Mutating a minibinder against the Sphingomonadales transcriptional regulator Xre

A methionine on one of the target's helices sits at the center of the site, surrounded by nonpolar side chains, with lysines at the edge. The target is the transcriptional regulator Xre from Sphingomonadales, possibly just one domain of it, and the binder is a helical protein of 82 residues. All structures and changes in binding described here come from computation, and none has been measured.

Target sequence: MERKSVVTRVPKVEVPVVDVAAIRASTGLSQSAFARSIGVPKGTLLNWEHGRRRPTGPAQVLLAMIAKKPSLVSELLR

Starting binder: SFRKEVERLFLKAYRKEVAKNPKFAKQLLKLIQDEELLNIIVNILVENTKNIPDPKEIERFIEEATAVIVNFFLILLKLKAQ

The predicted pose of the binder on its target:
């Protein structure tokens, strides 16, 4: 048996994917609270979490900071 | 070094943002005294600017990223103060 899926692809440079949902989960914040804390509309956050759009530029810096030290959010809130 | 210049630009931008927010200035300044947090931020900024050839674009990116970071800190600090 053989699979009939033949896909010819141009090699693409892999861009690291920021897992926004995992980053938010690590903070313990709801989607609404997290969106507010990072200064974006909830719809924008949902698009990032569902992979419809990627964070770029300054937002990516913020998200990477939170990912590297998620305890920061809980420390600031306590 | 490039990393030292990125750190300088970040700290310059950070202090400007602190000056805009005197109510939280002490708490904001204390956050970047945490060497671990400062190193995390500077390393991320280096990664996001190392391929930008124009120094003016590097500084603008760092200013924009710093404003986003400080706004995040302010939102959390204001929530705590409630």
């Amino acid at each position: 048996m053989e699979r009939k899926s033949v896909v010819t692809r141009v090699p693409k440079v892999e861009v690291p994917v920021v897992d926004v949902a995992a980053i938010r989960a690590s903070t313990g914040l709801s989607q609404s609270a997290f969106a507010r804390s990072i200064g974006v509309p909830k719809g924008t956050l949902l698009n990032w979490e569902h992979g419809r759009r990627r964070p770029t530029g300054p937002a990516q810096v913020l998200l990477a900071m939170i990912a590297k030290k998620p305890s920061l959010v809980s420390e600031l809130l306590r | 070094s490039f990393r030292k210049e990125v750190e300088r630009l970040f700290l310059k931008a950070y202090r400007k943002e602190v000056a805009k927010n005197p109510k939280f200035a002490k708490q904001l300044l204390k956050l970047i005294q945490d060497e671990e947090l400062l190193n995390i931020i500077v390393n991320i900024l280096v990664e996001n600017t190392k391929n930008i050839p124009d120094p003016k674009e590097i500084e603008r990116f760092i200013e924009e990223a710093t404003a986003v970071i400080v706004n995040f800190f302010l939102i959390l600090l204001k929530l705590k103060a409630q």

The central methionine is target Met65, and the binder covers it mainly with its third and fourth helices. Each candidate is made from the working design, the best so far, and compared with it. Mutations are always in the binder.

Phe72Val/Ile75Asp is predicted to destabilize the complex greatly. In the binder's fourth helix, Phe72 reaches target Ser37, Ile38, Leu62, Met65, Ile66 and Val73, whereas valine keeps only Leu62. Aspartate gives up Ile75's contact with target Ser37. An underfilled hydrophobic pocket is a plausible cause, though either mutation may contribute.

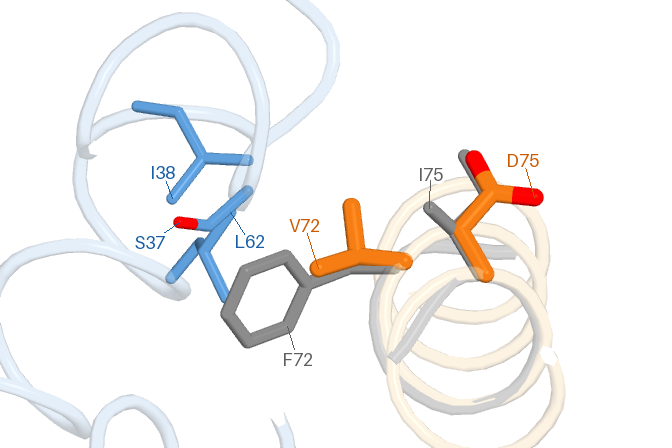
Phe72Val/Ile75Asp near target Ser37, Ile38 and Leu62, with old side chains gray, new ones orange and target residues blue. Here and below, any dashes link polar atoms that lie close in one sampled model; the discussion ignores those that don't recur across predictions.

Leu76Val leaves the score about level. Farther along the same helix, the shorter side chain loses target Val73 but still meets target Leu76 and Leu77, so leucine's full reach seems unnecessary.

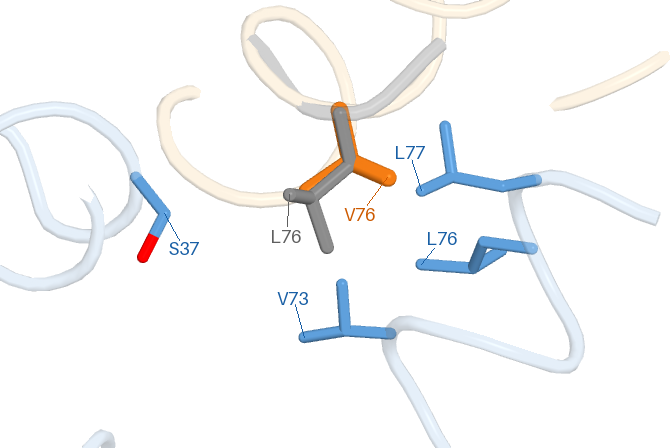
Leu76Val with target Ser37, Val73, Leu76 and Leu77.

Ile44Tyr/Phe72Glu is far less likely to bind, by the model. Ile44, in the binder's third helix, normally lies against target Val61, Ala64 and Met65, but this candidate cannot be placed reliably. Burying a carboxylate in the phenylalanine's pocket should be costly, although the pair alone cannot establish that.

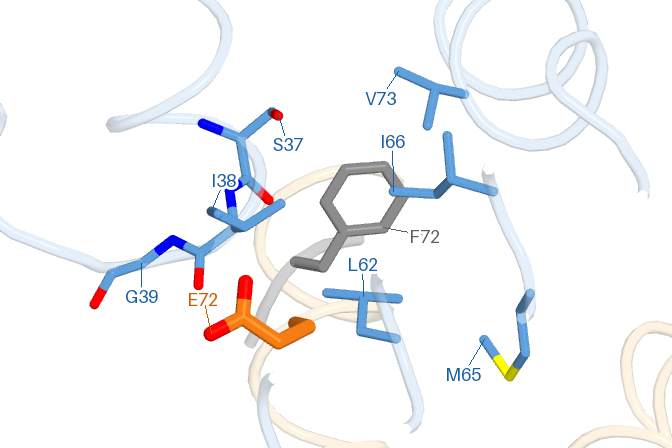
Phe72Glu with target Ser37, Ile38, Gly39, Leu62, Met65, Ile66 and Val73.

The calculation strongly disfavors Ile69Asp/Leu76Ile, and again the binder's position is uncertain. Binder Ile69 originally rests on target Met65, so aspartate would bring a charge into nonpolar surroundings. That is a likelier cause than the conservative exchange at position 76.

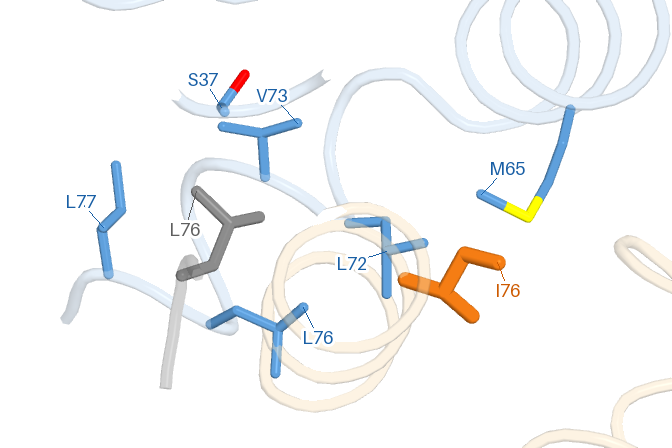
Leu76Ile laid onto the earlier pose, with target Ser37, Met65, Leu72, Val73, Leu76 and Leu77.

Ile41Phe/Ala65Gly is expected to hurt badly. Phenylalanine keeps the third helix's contact with target Met65. In the fourth helix, binder Ala65 fits against target Pro58 and Val61, while glycine only grazes Pro58. Glycine may weaken the helix, or the ring may crowd its neighbors.

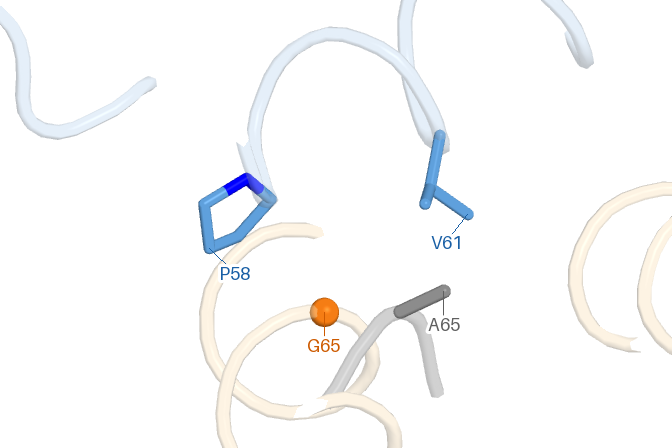
Ala65Gly with target Pro58 and Val61.

With Ile75Leu, predicted binding is essentially unchanged. Leucine keeps target Ser37 and adds Leu29 and Phe34, while binder Phe72 trades target Ser37 and Met65 for Ile23 and Phe34. The packing seems to rearrange without a net gain.

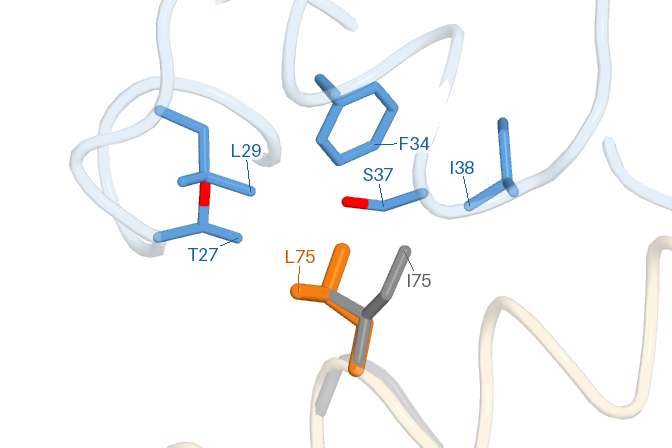
Ile75Leu with target Thr27, Leu29, Phe34, Ser37 and Ile38.

Leu37Val makes little difference to the calculation. Leucine, in the binder's third helix, touches target Met65, Lys69 and Leu72, and valine retains only Lys69. New contacts elsewhere, including a hydrogen bond from binder Asn48 to target Gln60, may compensate.

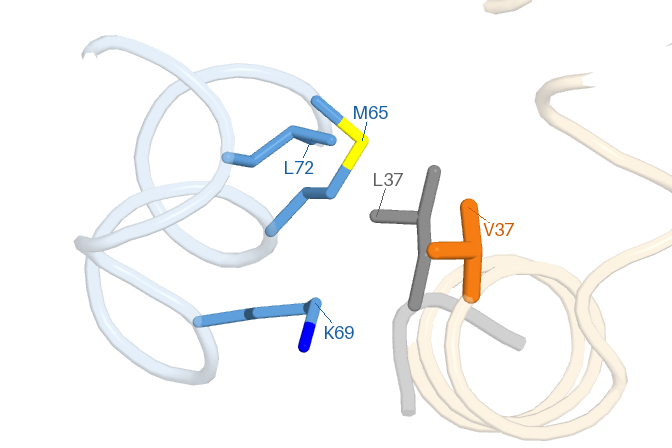
Leu37Val with target Met65, Lys69 and Leu72.

Leu31Ile/Ile44Tyr is neither superior nor inferior by the score. Isoleucine preserves the second helix's contact with target Leu76. Tyrosine keeps target Ala64 but leaves Val61 and Met65, and binder Asp34 gains a salt bridge to target Lys69.

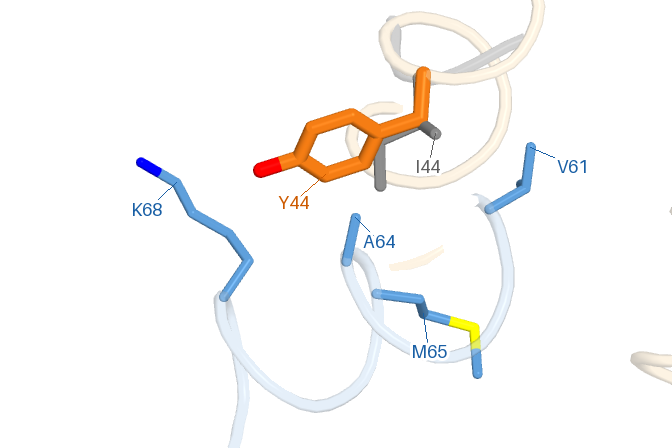
Ile44Tyr with target Val61, Ala64, Met65 and Lys68.

Ile40Trp/Leu76Ile is predicted to destabilize the complex. Tryptophan, in the third helix, exchanges target Met65 for Val13, keeps Lys68 and hydrogen-bonds to the backbone of Ala64. Ile76 meets target Thr27 and Leu77, losing Val73 and Leu76. The salt bridge to target Lys69 passes from binder Glu36 to Asp34. The new contacts apparently do not repay the old, but neither mutation is isolated.

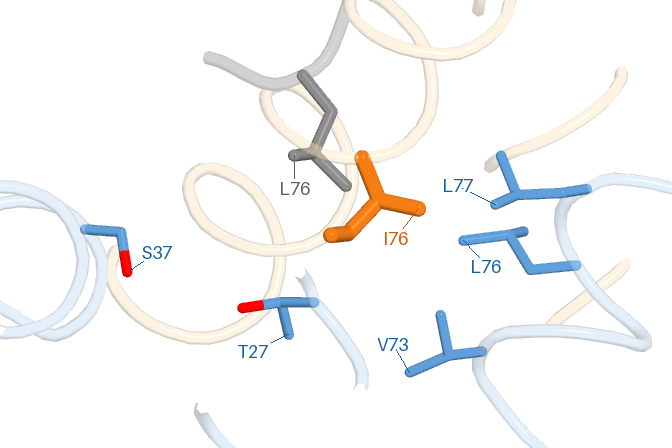
Leu76Ile with target Thr27, Ser37, Val73, Leu76 and Leu77.

Glu64Phe is expected neither to help nor to hurt. Both side chains lean from the fourth helix onto target Pro58. Aromatic rings often pair well with proline, but this one finds no additional partner.

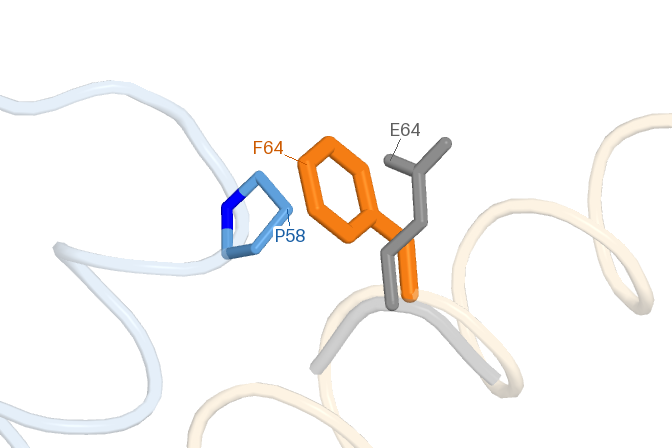
Glu64Phe with target Pro58.

Asp34Glu is about as likely to bind as the working design, by the model. This binder loop residue only brushes target Lys69 as aspartate and makes no lasting contact as glutamate, so there is little to lose.

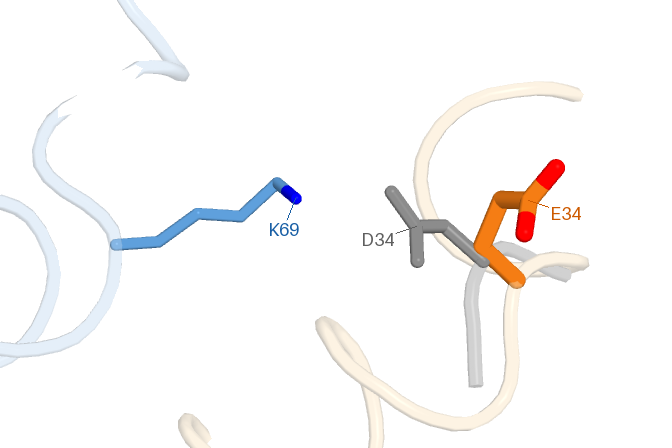
Asp34Glu with target Lys69.

Ile44Tyr alone has no appreciable effect on the score. The ring lies against target Pro16 and Ala64, giving up Val61 and Met65. This tolerance points to Phe72Glu as the main source of the earlier Ile44Tyr/Phe72Glu penalty.

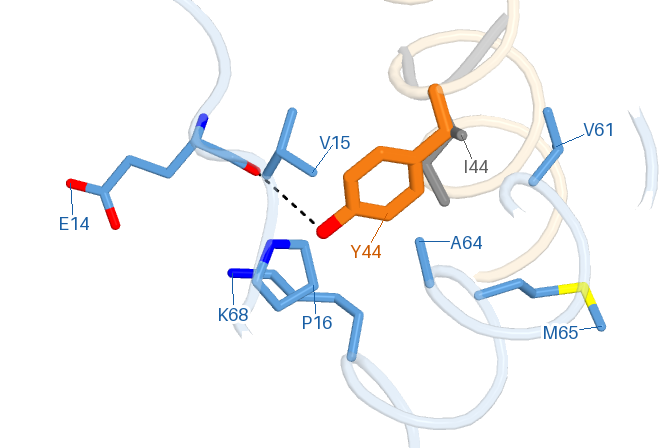
Ile44Tyr with target Glu14, Val15, Pro16, Val61, Ala64, Met65 and Lys68.

Asn71Glu is favored by the calculation and enters the working design. Asparagine, in the fourth helix, skims target Gly39, and glutamate has no persistent partner, so contacts do not explain the gain. Glutamate's greater helix propensity, or attraction to a positively charged target, could contribute.

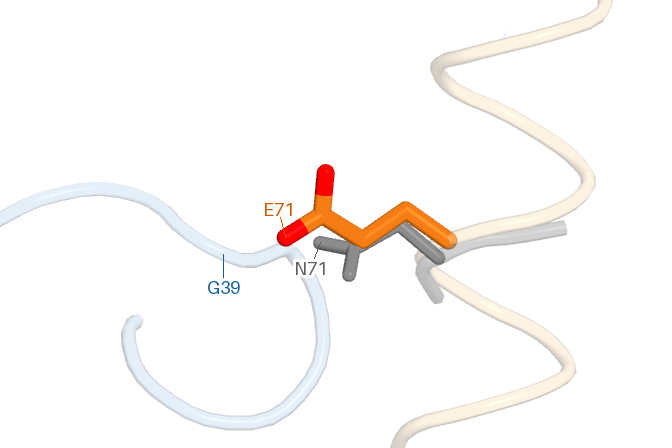
Asn71Glu with target Gly39.

Gln27Glu/Asn43Asp is inferior by the score and is set aside. These positions, in the binder's second and third helices, stay clear of the target before and after. Contacts offer no explanation, but added negative charge is evidently not a general benefit.

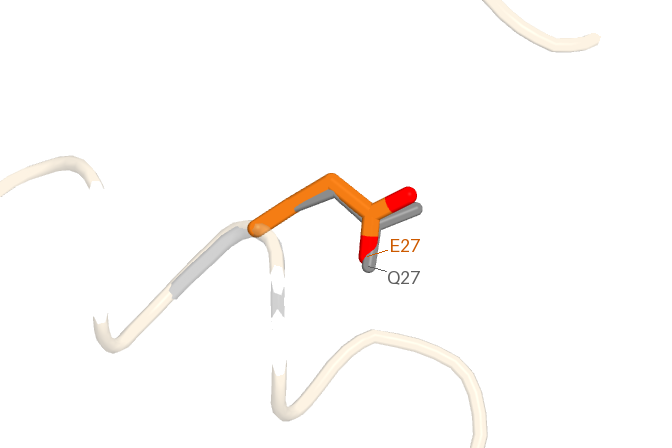
Gln27Glu, with no target residue close enough to be drawn.

Asn48Trp/Leu76Gln is predicted to stabilize the complex, and both mutations join Asn71Glu in the working design. At the end of the third helix, asparagine touches only target Val61, whereas tryptophan spreads across Val15, Gly57, Gln60 and Val61. Glutamine replaces leucine's packing against target Ser37, Leu76 and Leu77 with hydrogen bonds to the backbone of Ser37 and Ser74. Binder Asp34 also gains a salt bridge to target Lys69. A broad ring on one flank and an amide on the other both look well suited, but their contributions cannot be separated.

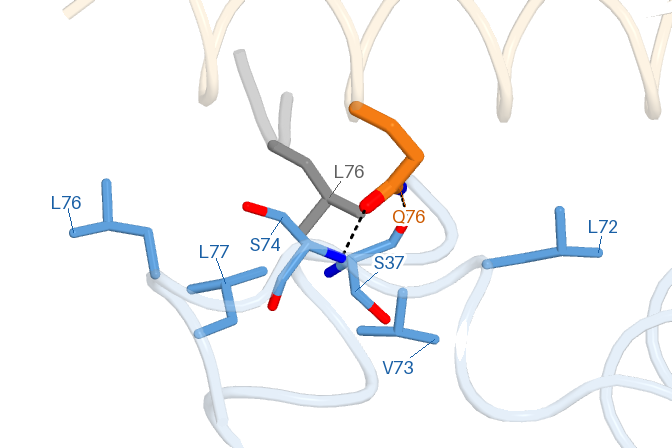
Leu76Gln with target Ser37, Leu72, Val73, Ser74, Leu76 and Leu77.

Phe73Arg makes binding much less likely, by the model. The fourth-helix phenylalanine rests on target Met65, while arginine only just reaches target Leu72, and binder Ile75 loses target Ser37. A charged group is probably a poor substitute for a ring so near the hydrophobic center.

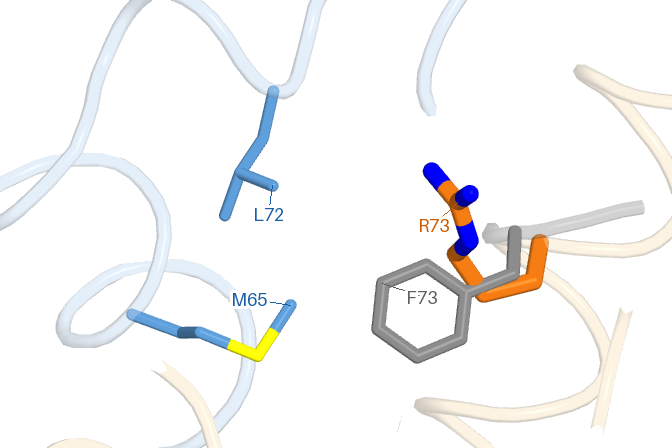
Phe73Arg with target Met65 and Leu72.

Glu36Val is expected to hurt severely. Glutamate, early in the third helix, forms a salt bridge with target Lys69. Valine makes no sustained contact, and the bridge from binder Asp34 disappears too. Leaving that lysine without an acidic partner is the likely cost.

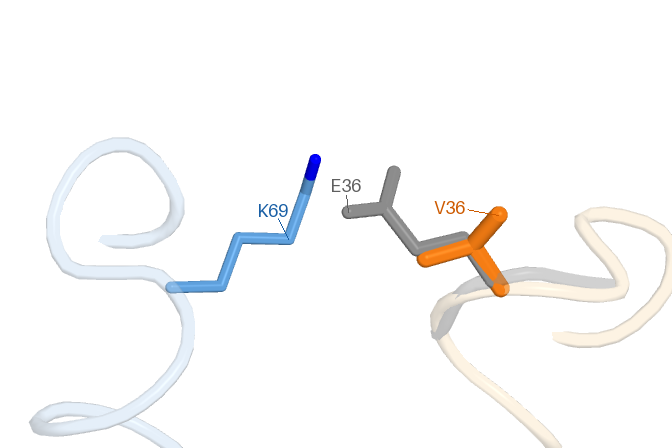
Glu36Val with target Lys69.

Glu64Phe/Phe72Tyr is far inferior by the score. Phe64 only glances off target Pro58, and Tyr72 keeps all of phenylalanine's partners except target Leu72. Since Glu64Phe was neutral in the starting binder, suspicion falls on tyrosine, whose hydroxyl may be hard to accommodate in a largely nonpolar pocket.

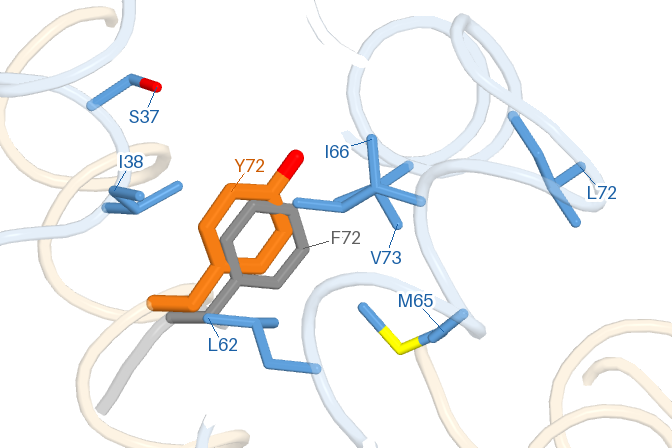
Phe72Tyr with target Ser37, Ile38, Leu62, Met65, Ile66, Leu72 and Val73.

Glu64Leu/Ala65Tyr is heavily disfavored by the calculation. Leucine loses target Pro58, while tyrosine adds target Gly57 to alanine's contacts with Pro58 and Val61. The binder shifts, separating its Leu37 from target Met65 and its Leu45 from target Val61. The ring may be too large for the space that alanine fills, though the leucine is not tested alone.

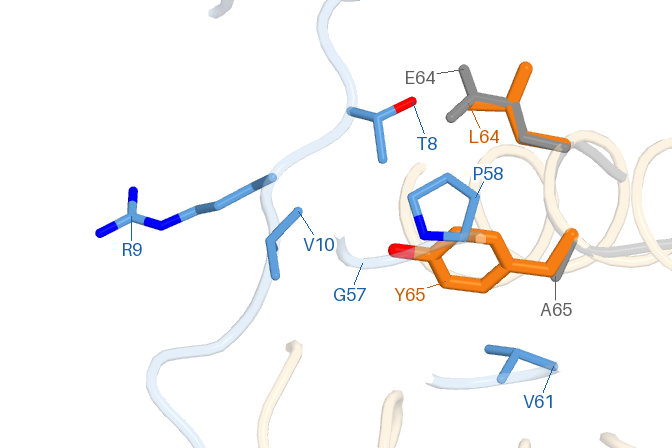
Glu64Leu/Ala65Tyr with target Thr8, Arg9, Val10, Gly57, Pro58 and Val61.

The best design overall carries Asn48Trp/Asn71Glu/Leu76Gln. It is far superior to the starting binder by the score, and its interface is modelled with confidence.

Final binder: SFRKEVERLFLKAYRKEVAKNPKFAKQLLKLIQDEELLNIIVNILVEWTKNIPDPKEIERFIEEATAVIVEFFLIQLKLKAQ

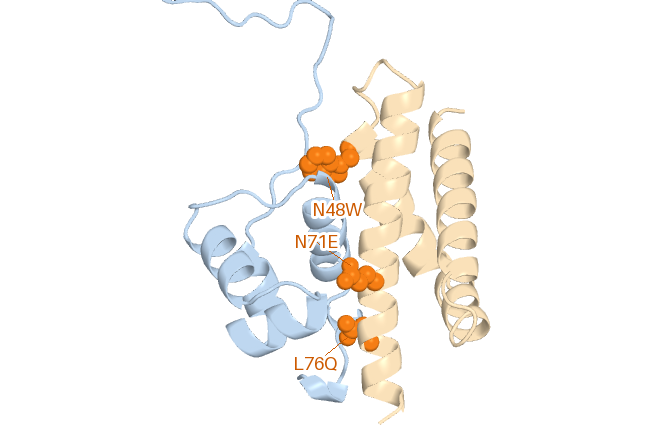
The final complex, with the target pale blue, the binder pale orange and the side chains that differ from the start as orange spheres.

The predictions favor a hydrophobic center over target Met65, formed by binder Leu37, Ile40, Ile41, Ile44, Ile69, Phe72 and Phe73. Phenylalanine is the preferred residue at binder position 72, in the pocket lined by target Ile38, Leu62, Ile66 and Val73, and is preferred over arginine at 73. Alanine suits binder position 65, close against target Pro58 and Val61. Binder positions 37, 44, 64 and 75 accept some substitution with little predicted effect.

Around that center, the calculation favors an acid at binder position 36 facing target Lys69, and glutamate at 71 for reasons that remain unclear. It also favors, as a pair, tryptophan at 48 across target Val15, Gln60 and Val61 and glutamine at 76 bonding to the target backbone. The changes to avoid are removing Glu36 and putting charge into the hydrophobic center. On the less certain evidence of paired mutations, the predictions also argue against valine or tyrosine at 72 and glycine or a bulky ring at 65.